# Editing an antibody Fv against a Vibrio DUF7683 protein

A phenylalanine at the end of a glycine-rich loop, with several acidic side chains nearby, marks the site examined on this DUF7683 domain-containing protein from Vibrio. All structures and binding changes below were computed, not measured.

Target: MKIVIEKFDKQTELLVSELAIEQEHLDGIAQVLGLKEDDIQFLTSGAGGFDISDAQALDIEKLIDKYFYDPEYDYQLGTAD

Starting Fv: VH: EVQLLESGGDLIQPGGSLRLSCAASGVTISIYDMSWVRQAPGKGLEWVSIIKGNGRIRYADSVKGRFTISRDNSKNTLYLQMHSLRAEDTAVYYCARSYSRGPMDVWGKGTTVTVSS VL: DIVMTQSPSFLSASVGDRVTITCRASQGISKHLAWYQQKPGKAPKLLIQAASILASGVPSRFSGSGSGTEFTLTISSLQPEDFATYYCQQHLVTPLTFGQGTKVEIK

Here is the predicted structure of the unmutated complex.
Amino acid sequence: MKIVIEKFDKQTELLVSELAIEQEHLDGIAQVLGLKEDDIQFLTSGAGGFDISDAQALDIEKLIDKYFYDPEYDYQLGTAD
Amino acid sequence: EVQLLESGGDLIQPGGSLRLSCAASGVTISIYDMSWVRQAPGKGLEWVSIIKGNGRIRYADSVKGRFTISRDNSKNTLYLQMHSLRAEDTAVYYCARSYSRGPMDVWGKGTTVTVSS
Amino acid sequence: DIVMTQSPSFLSASVGDRVTITCRASQGISKHLAWYQQKPGKAPKLLIQAASILASGVPSRFSGSGSGTEFTLTISSLQPEDFATYYCQQHLVTPLTFGQGTKVEIK
């Protein structure tokens, strides 16, 4: 199971693409999003995800040293197989 | 244990205003999607509004321009400000938590709004 | 808007019966479909998420299936506590929409 940043079209609300995240970054991203242990447990179960705000996306870019943020889209943290 | 408790339902005349509150415990609501869902007497469930974890807000067409969803993160409380109330707004109002683009896995017990002259 | 249509709207059954409720979406929703149970005077309770995944604490006699536009909720052996109204709901896009409900009553 992979941790991903999911990119959504703002108007259609449909998934456009996914960005795979290295497992080593999960704790840092969880801290940016304010997730607690139960939230991380839920995330890794594969049952759903968490929205990422514009400010949080920029913080995550710095953490993972990769640019992905486009203000024309919405993002969430999720999982993929 | 996550609990949601609605309050603020009342009997009110058409054209009136009410503010519903949903106090949350055992969860930080700001990282989840929070919705209001209503149920008219003897009828089915109707989604009213959502505020997403990223702050995006959406409304059902039937309430746009009359209802405003908001949350106060310092009080861990969701609100629904209702204006220009109509008889058709008579319902039990539930607040519900969901994960991003997920189902509503936690519901409050509801608060009753009755709009009649 | 994605219209959710349940059938039947009303169902009379006996304890021990196998019960099947269907839900049709007006557009493809992949597996973004939930089922809720609601008893009179109570809030809805999540039963099934992602079309087929049982929510925590839900008895194994409940099962969900389907993808795309056609979905089913099955109760393999109806129990006295299962007499309730059941709703499907799509959670792919706003406006979030529910089926009209299926009331399951004692025969």

Binder residues carry HC (heavy chain) or LC (light chain) and are numbered sequentially along each chain; unprefixed residues belong to the target. Each step was compared with the working design, the best obtained up to that point.

## The L14 edge and the surroundings of D51

LC L92N replaced a CDR-L3 leucine that rested against target L14. In the model, it likely disfavored complex formation, and it was dropped. The polar asparagine only grazed L14, probably sacrificing hydrophobic contact, and HC K52 lost its salt bridge to D51.

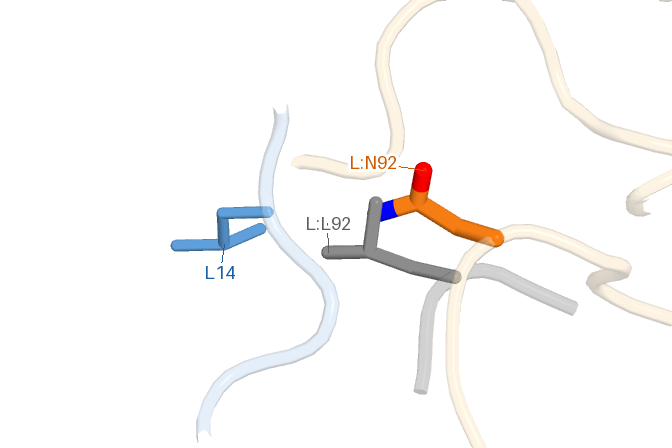
LC L92N beside L14, with the old side chain in gray, the new one in orange and target residues in blue. Throughout, dashed lines are the polar contacts of just the one model drawn; the text counts only contacts that most of the models share.

HC S100G removed a CDR-H3 side chain that touched F50 and hydrogen-bonded to D51 and Q76. So edited, the binder was predicted to bind more strongly and became the working design. Glycine kept the main-chain hydrogen bond to G49, while HC K52 switched its salt bridge from D51 to E13. Extra room or backbone freedom may have outweighed the lost contacts.

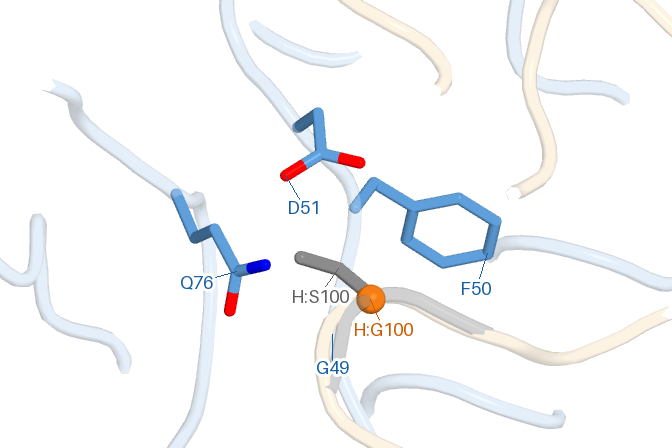
HC S100G with target G49, F50, D51 and Q76.

HC G100Y with LC Q49A replaced that G49-bonded glycine and a framework glutamine skimming A47. The change was predicted to hurt binding greatly and was discarded. Tyrosine reached F8 and Q76 but lost the G49 bond, and alanine remained marginal. Bulk at HC 100 may have displaced the backbone.

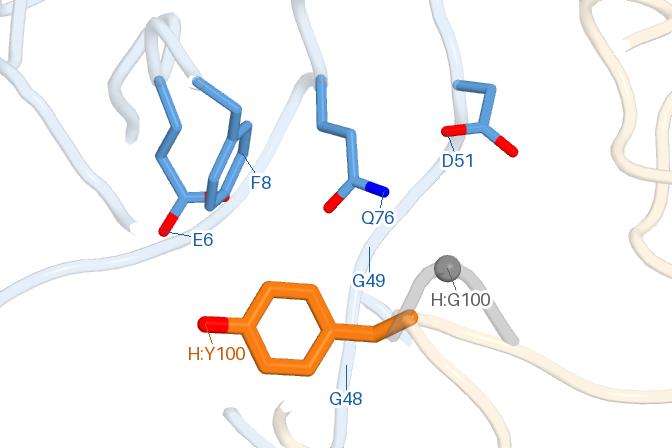
HC G100Y with target E6, F8, G48, G49, D51 and Q76.

HC K52W/G53S/N54G/R56T altered CDR-H2, where lysine paired with E13, glycine bonded to D51, asparagine touched D51 and S53, and arginine paired with D74. Computed binding afterward was much weaker, and the set was rejected. Tryptophan lay against E13 and serine added a bond to D51, but the new glycine and threonine scarcely reached the target. Losing the salt bridges was a plausible cause.

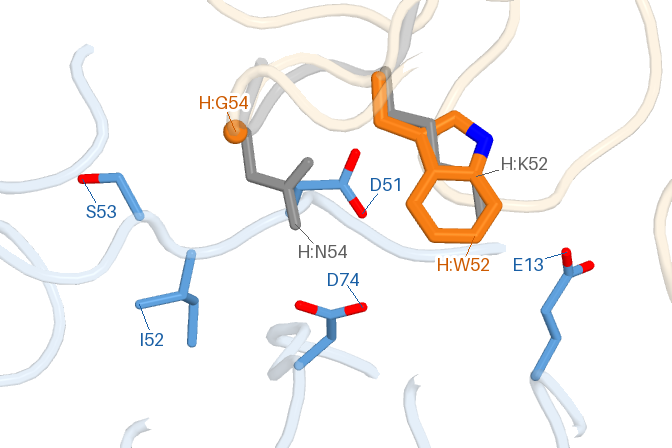
HC K52W/N54G with target E13, D51, I52, S53 and D74.

HC D33R with LC L92F changed a CDR-H1 aspartate close to the like-charged D51 and the leucine against L14. By prediction, the pair likely favored complex formation, and both were kept. Arginine formed a salt bridge with D51, and phenylalanine maintained the L14 contact. Turning repulsion into attraction was an appealing explanation, although neither edit was tested alone.

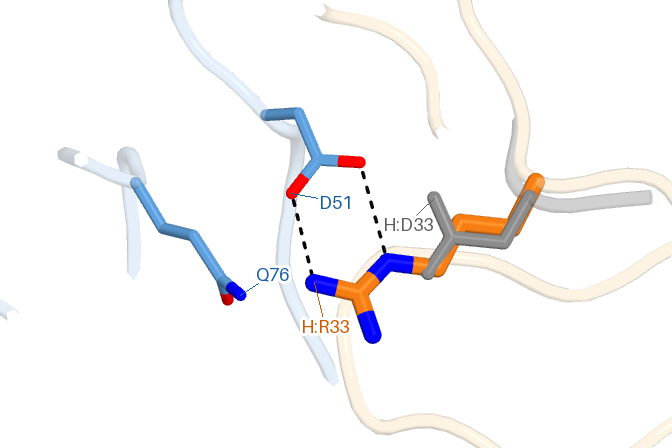
HC D33R with target D51 and Q76.

HC R33H/K52Y exchanged the basic partners of D51 and E13. With these edits, the binder was expected to bind far less strongly, so the working design stood. Histidine and tyrosine hydrogen-bonded to the same acids, suggesting that neutral donors were poor substitutes for positive charge.

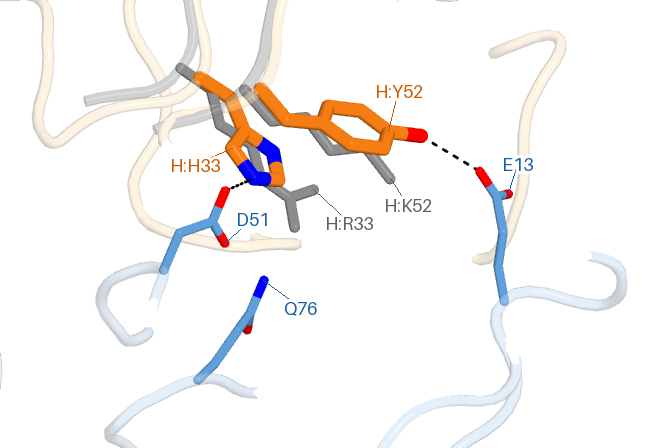
HC R33H/K52Y with target E13, D51 and Q76.

## The aromatic patch beside D39

HC Y32R/R33M/R58S/Y99F replaced, respectively, residues contacting D39 and F50, pairing with D51, linking E13 and the K10 backbone, and covering F42 and F50. The change severely hurt modelled binding and was dropped. The new arginine paired with D39 and phenylalanine preserved the aromatic contacts, but methionine and serine largely disengaged. The lost D51 and E13 salt bridges may have dominated.

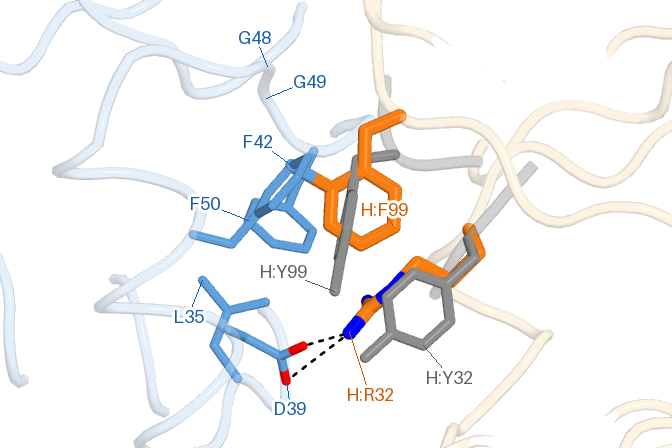
HC Y32R/Y99F with target residues including D39, F42 and F50.

HC R33H/G53R/R56I/Y99K altered the arginine and glycine bonded to D51, the partner of D74 and the tyrosine over F42 and F50. Predicted binding after this step was weaker, and nothing was retained. Histidine bonded to D51, arginine reached the L33 and D51 backbones, and lysine paired with D38 and D39. These gains apparently failed to offset the loss of salt bridges to D51, D74 and E13.

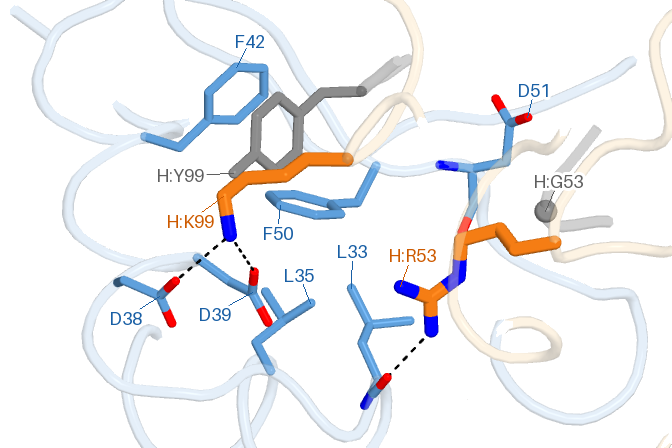
HC G53R/Y99K with target residues including L33, D38, D39, F42, F50 and D51.

## The glycine-rich loop and its polar neighbors

HC R101N/G102F replaced an arginine lying against F8 and a glycine barely reaching A47 and G48. In the calculation, it likely favored complex formation, and it entered the working design. Asparagine bonded to Q76 through backbone and side chain, while phenylalanine spread across G46 to G49. That stretch has almost no side chains and may suit a flat ring, but the contributions were not separated.

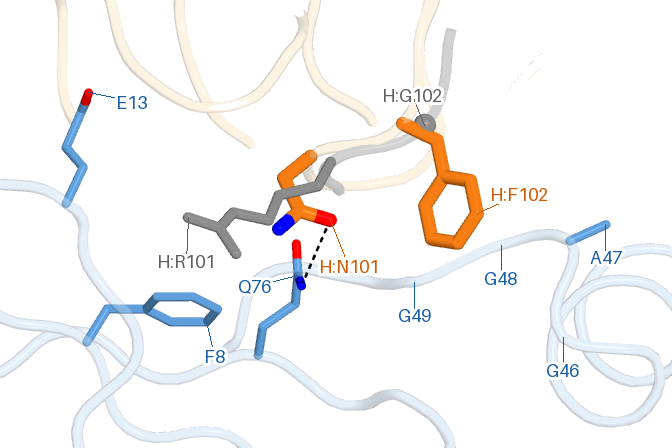
HC R101N/G102F with target F8, E13, G46 to G49 and Q76.

LC T94S trimmed a threonine that touched and hydrogen-bonded to E13. Edited this way, the binder was predicted to bind about as strongly, and the working design was unchanged. Serine preserved the hydrogen bonds, so the methyl group appeared dispensable.

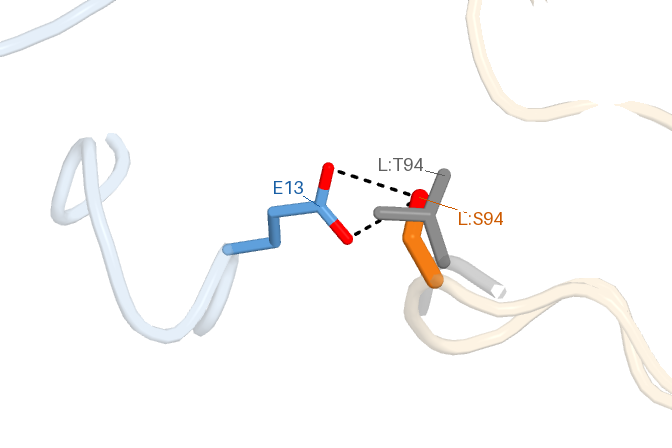
LC T94S with target E13.

HC N101R with LC V93M replaced the Q76-bonded asparagine and a valine at the fringe of T12, E13 and L14. The change sharply hurt predicted binding and was rejected. Arginine regained F8 without bonding to Q76, methionine stayed peripheral, and HC Y99 left F50. This suggested a role for the Q76 bonds, though a cost from methionine could not be excluded.

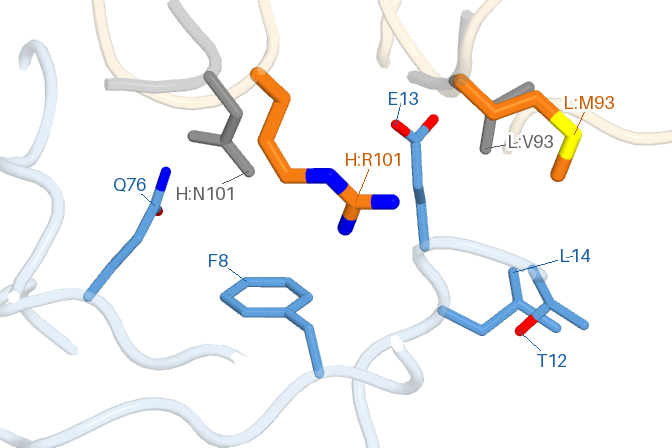
HC N101R and LC V93M with target F8, T12, E13, L14 and Q76.

HC F102R exchanged the ring covering G46 to G49. Computed binding afterward was about the same, and phenylalanine stayed. Arginine lay along A47 and G48 and bonded to the G48 backbone, implying that aromaticity was not essential.

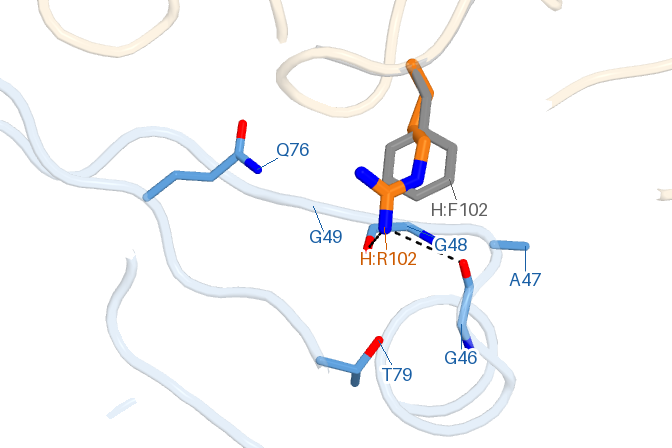
HC F102R with target G46 to G49, Q76 and T79.

HC Y32L/N54D changed the tyrosine engaging D39 and F50 and the asparagine against D51 and S53. According to the model, it likely disfavored complex formation by a wide margin, and it was discarded. Leucine lost the D39 bond and only brushed F50, while aspartate brought negative charge near D51 and D74. Both effects plausibly contributed.

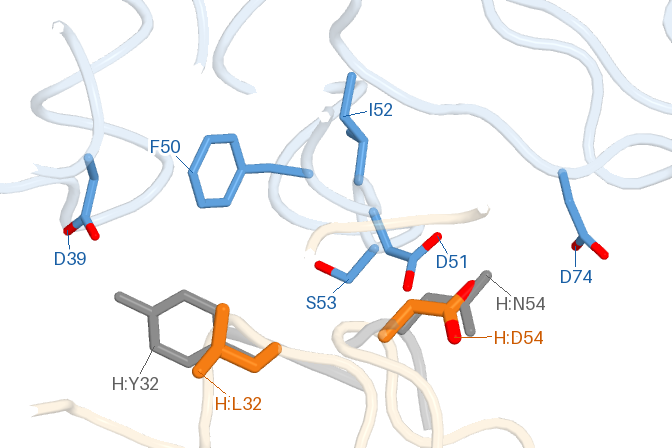
HC Y32L/N54D with target D39, F50, D51, I52, S53 and D74.

HC Y32I/F102G removed the same tyrosine and the ring over the glycine-rich loop. The edited binder was expected to bind less strongly and was set aside. Neither new residue held a steady target contact, so reduced coverage was the probable cost.

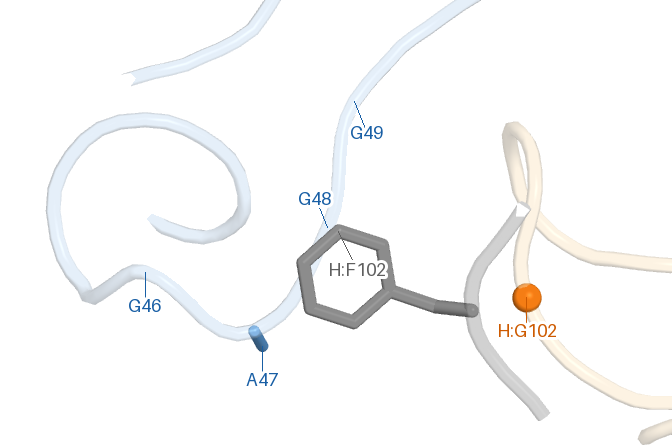
HC F102G with target G46 to G49.

HC R56S/G100Y replaced the partner of D74 and the glycine bonded to G49. The change was computed to hurt binding greatly and was dropped. Serine lost contact, while tyrosine bonded to E6 and touched F8, G48, G49 and Q76. This added surface apparently could not repay the lost D74 salt bridge and backbone bonds to G49 and Q76.

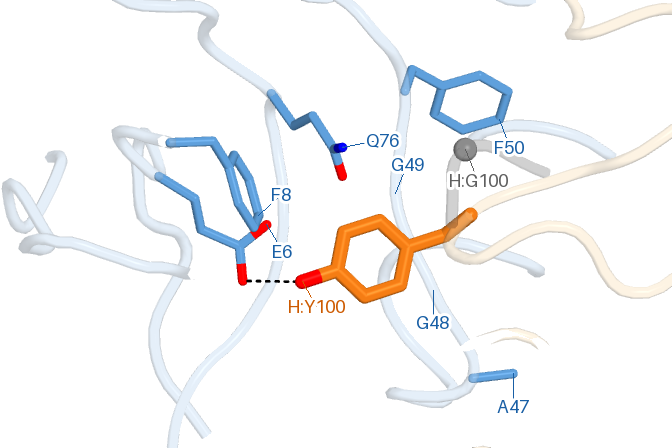
HC G100Y with target E6, F8, A47 to F50 and Q76.

## From the E13 loop to F42

HC R58K/P103G with LC H91A/T94S changed the arginine linking E13 and the K10 backbone, a proline and histidine without steady target contacts, and the threonine on E13. Predicted binding after these edits was stronger, and all were adopted. Lysine kept the K10 bond and touched E13 without a salt bridge, and serine kept its hydrogen bonds. Elsewhere, HC I31 met F50, and LC Q49 and LC I53 settled against A47. The edited residues' own contacts did not explain the gain; loop repositioning was possible.

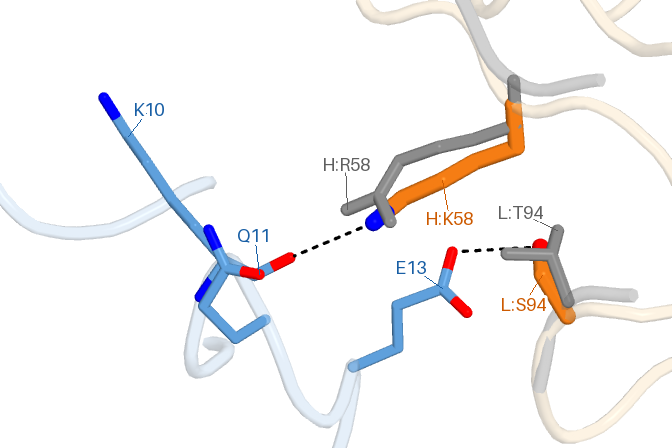
HC R58K and LC T94S with target K10, Q11 and E13.

HC Y99I with LC F92W replaced the tyrosine over F42, G48 and F50 and the phenylalanine against L14. In the model, this likely left complex formation essentially unaffected, and neither edit was kept. Both residues preserved those contacts, suggesting tolerance for other sizable hydrophobic groups.

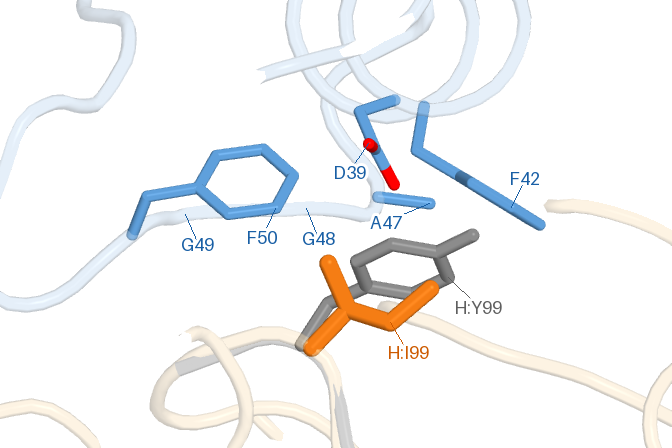
HC Y99I with target D39, F42 and A47 to F50.

HC Y99E changed the same tyrosine, whose backbone also bonded to G49. With this edit, the binder was predicted to bind less strongly, so tyrosine remained. Glutamate retained the F42, F50 and G49 contacts but lost G48 and sat near D39, where charge repulsion probably counted against it.

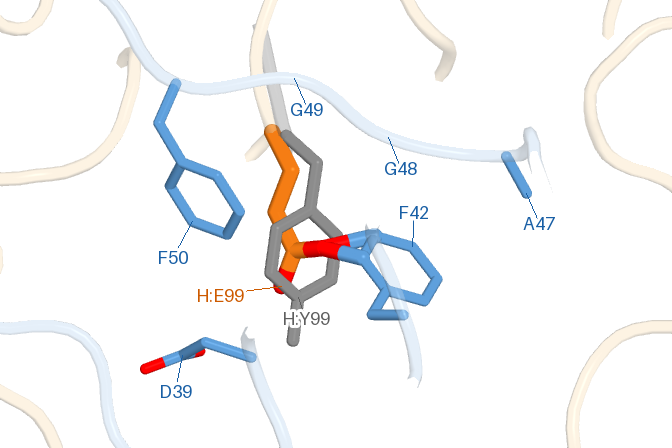
HC Y99E with target D39, F42 and A47 to F50.

## The interface as a whole

The best design carried HC D33R/R58K/S100G/R101N/G102F/P103G and LC H91A/L92F/T94S, and its predicted binding was far better than that of the starting Fv.

Final Fv: VH: EVQLLESGGDLIQPGGSLRLSCAASGVTISIYRMSWVRQAPGKGLEWVSIIKGNGRIKYADSVKGRFTISRDNSKNTLYLQMHSLRAEDTAVYYCARSYGNFGMDVWGKGTTVTVSS VL: DIVMTQSPSFLSASVGDRVTITCRASQGISKHLAWYQQKPGKAPKLLIQAASILASGVPSRFSGSGSGTEFTLTISSLQPEDFATYYCQQAFVSPLTFGQGTKVEIK

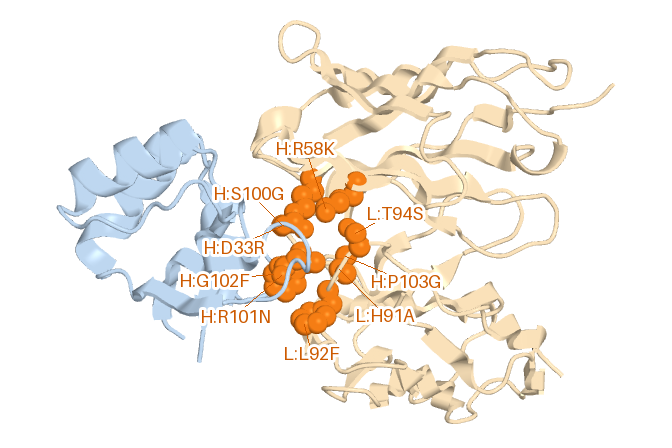
The final complex, with the target in pale blue, the binder in pale orange and side chains that differ from the start as orange spheres.

The predictions favored positive charge opposite the target's acids: HC R33 at D51, HC K52 at E13 and HC R56 at D74. In CDR-H3 they favored glycine at HC 100 against G49, asparagine at HC 101 bonded to Q76, and a large side chain, phenylalanine or arginine, at HC 102 over the glycine-rich loop. Tyrosine suited HC 32 beside D39 and F50, hydrophobic groups suited HC 99 and LC 92, and either serine or threonine served at LC 94. Many of these preferences were inferred from combined edits, and only HC S100G gave a predicted gain in isolation.

The predictions argued against neutralizing the salt-bridging residues, placing acids at HC 54 or HC 99, crowding HC 100 with a ring, and offering a small polar side chain to target L14.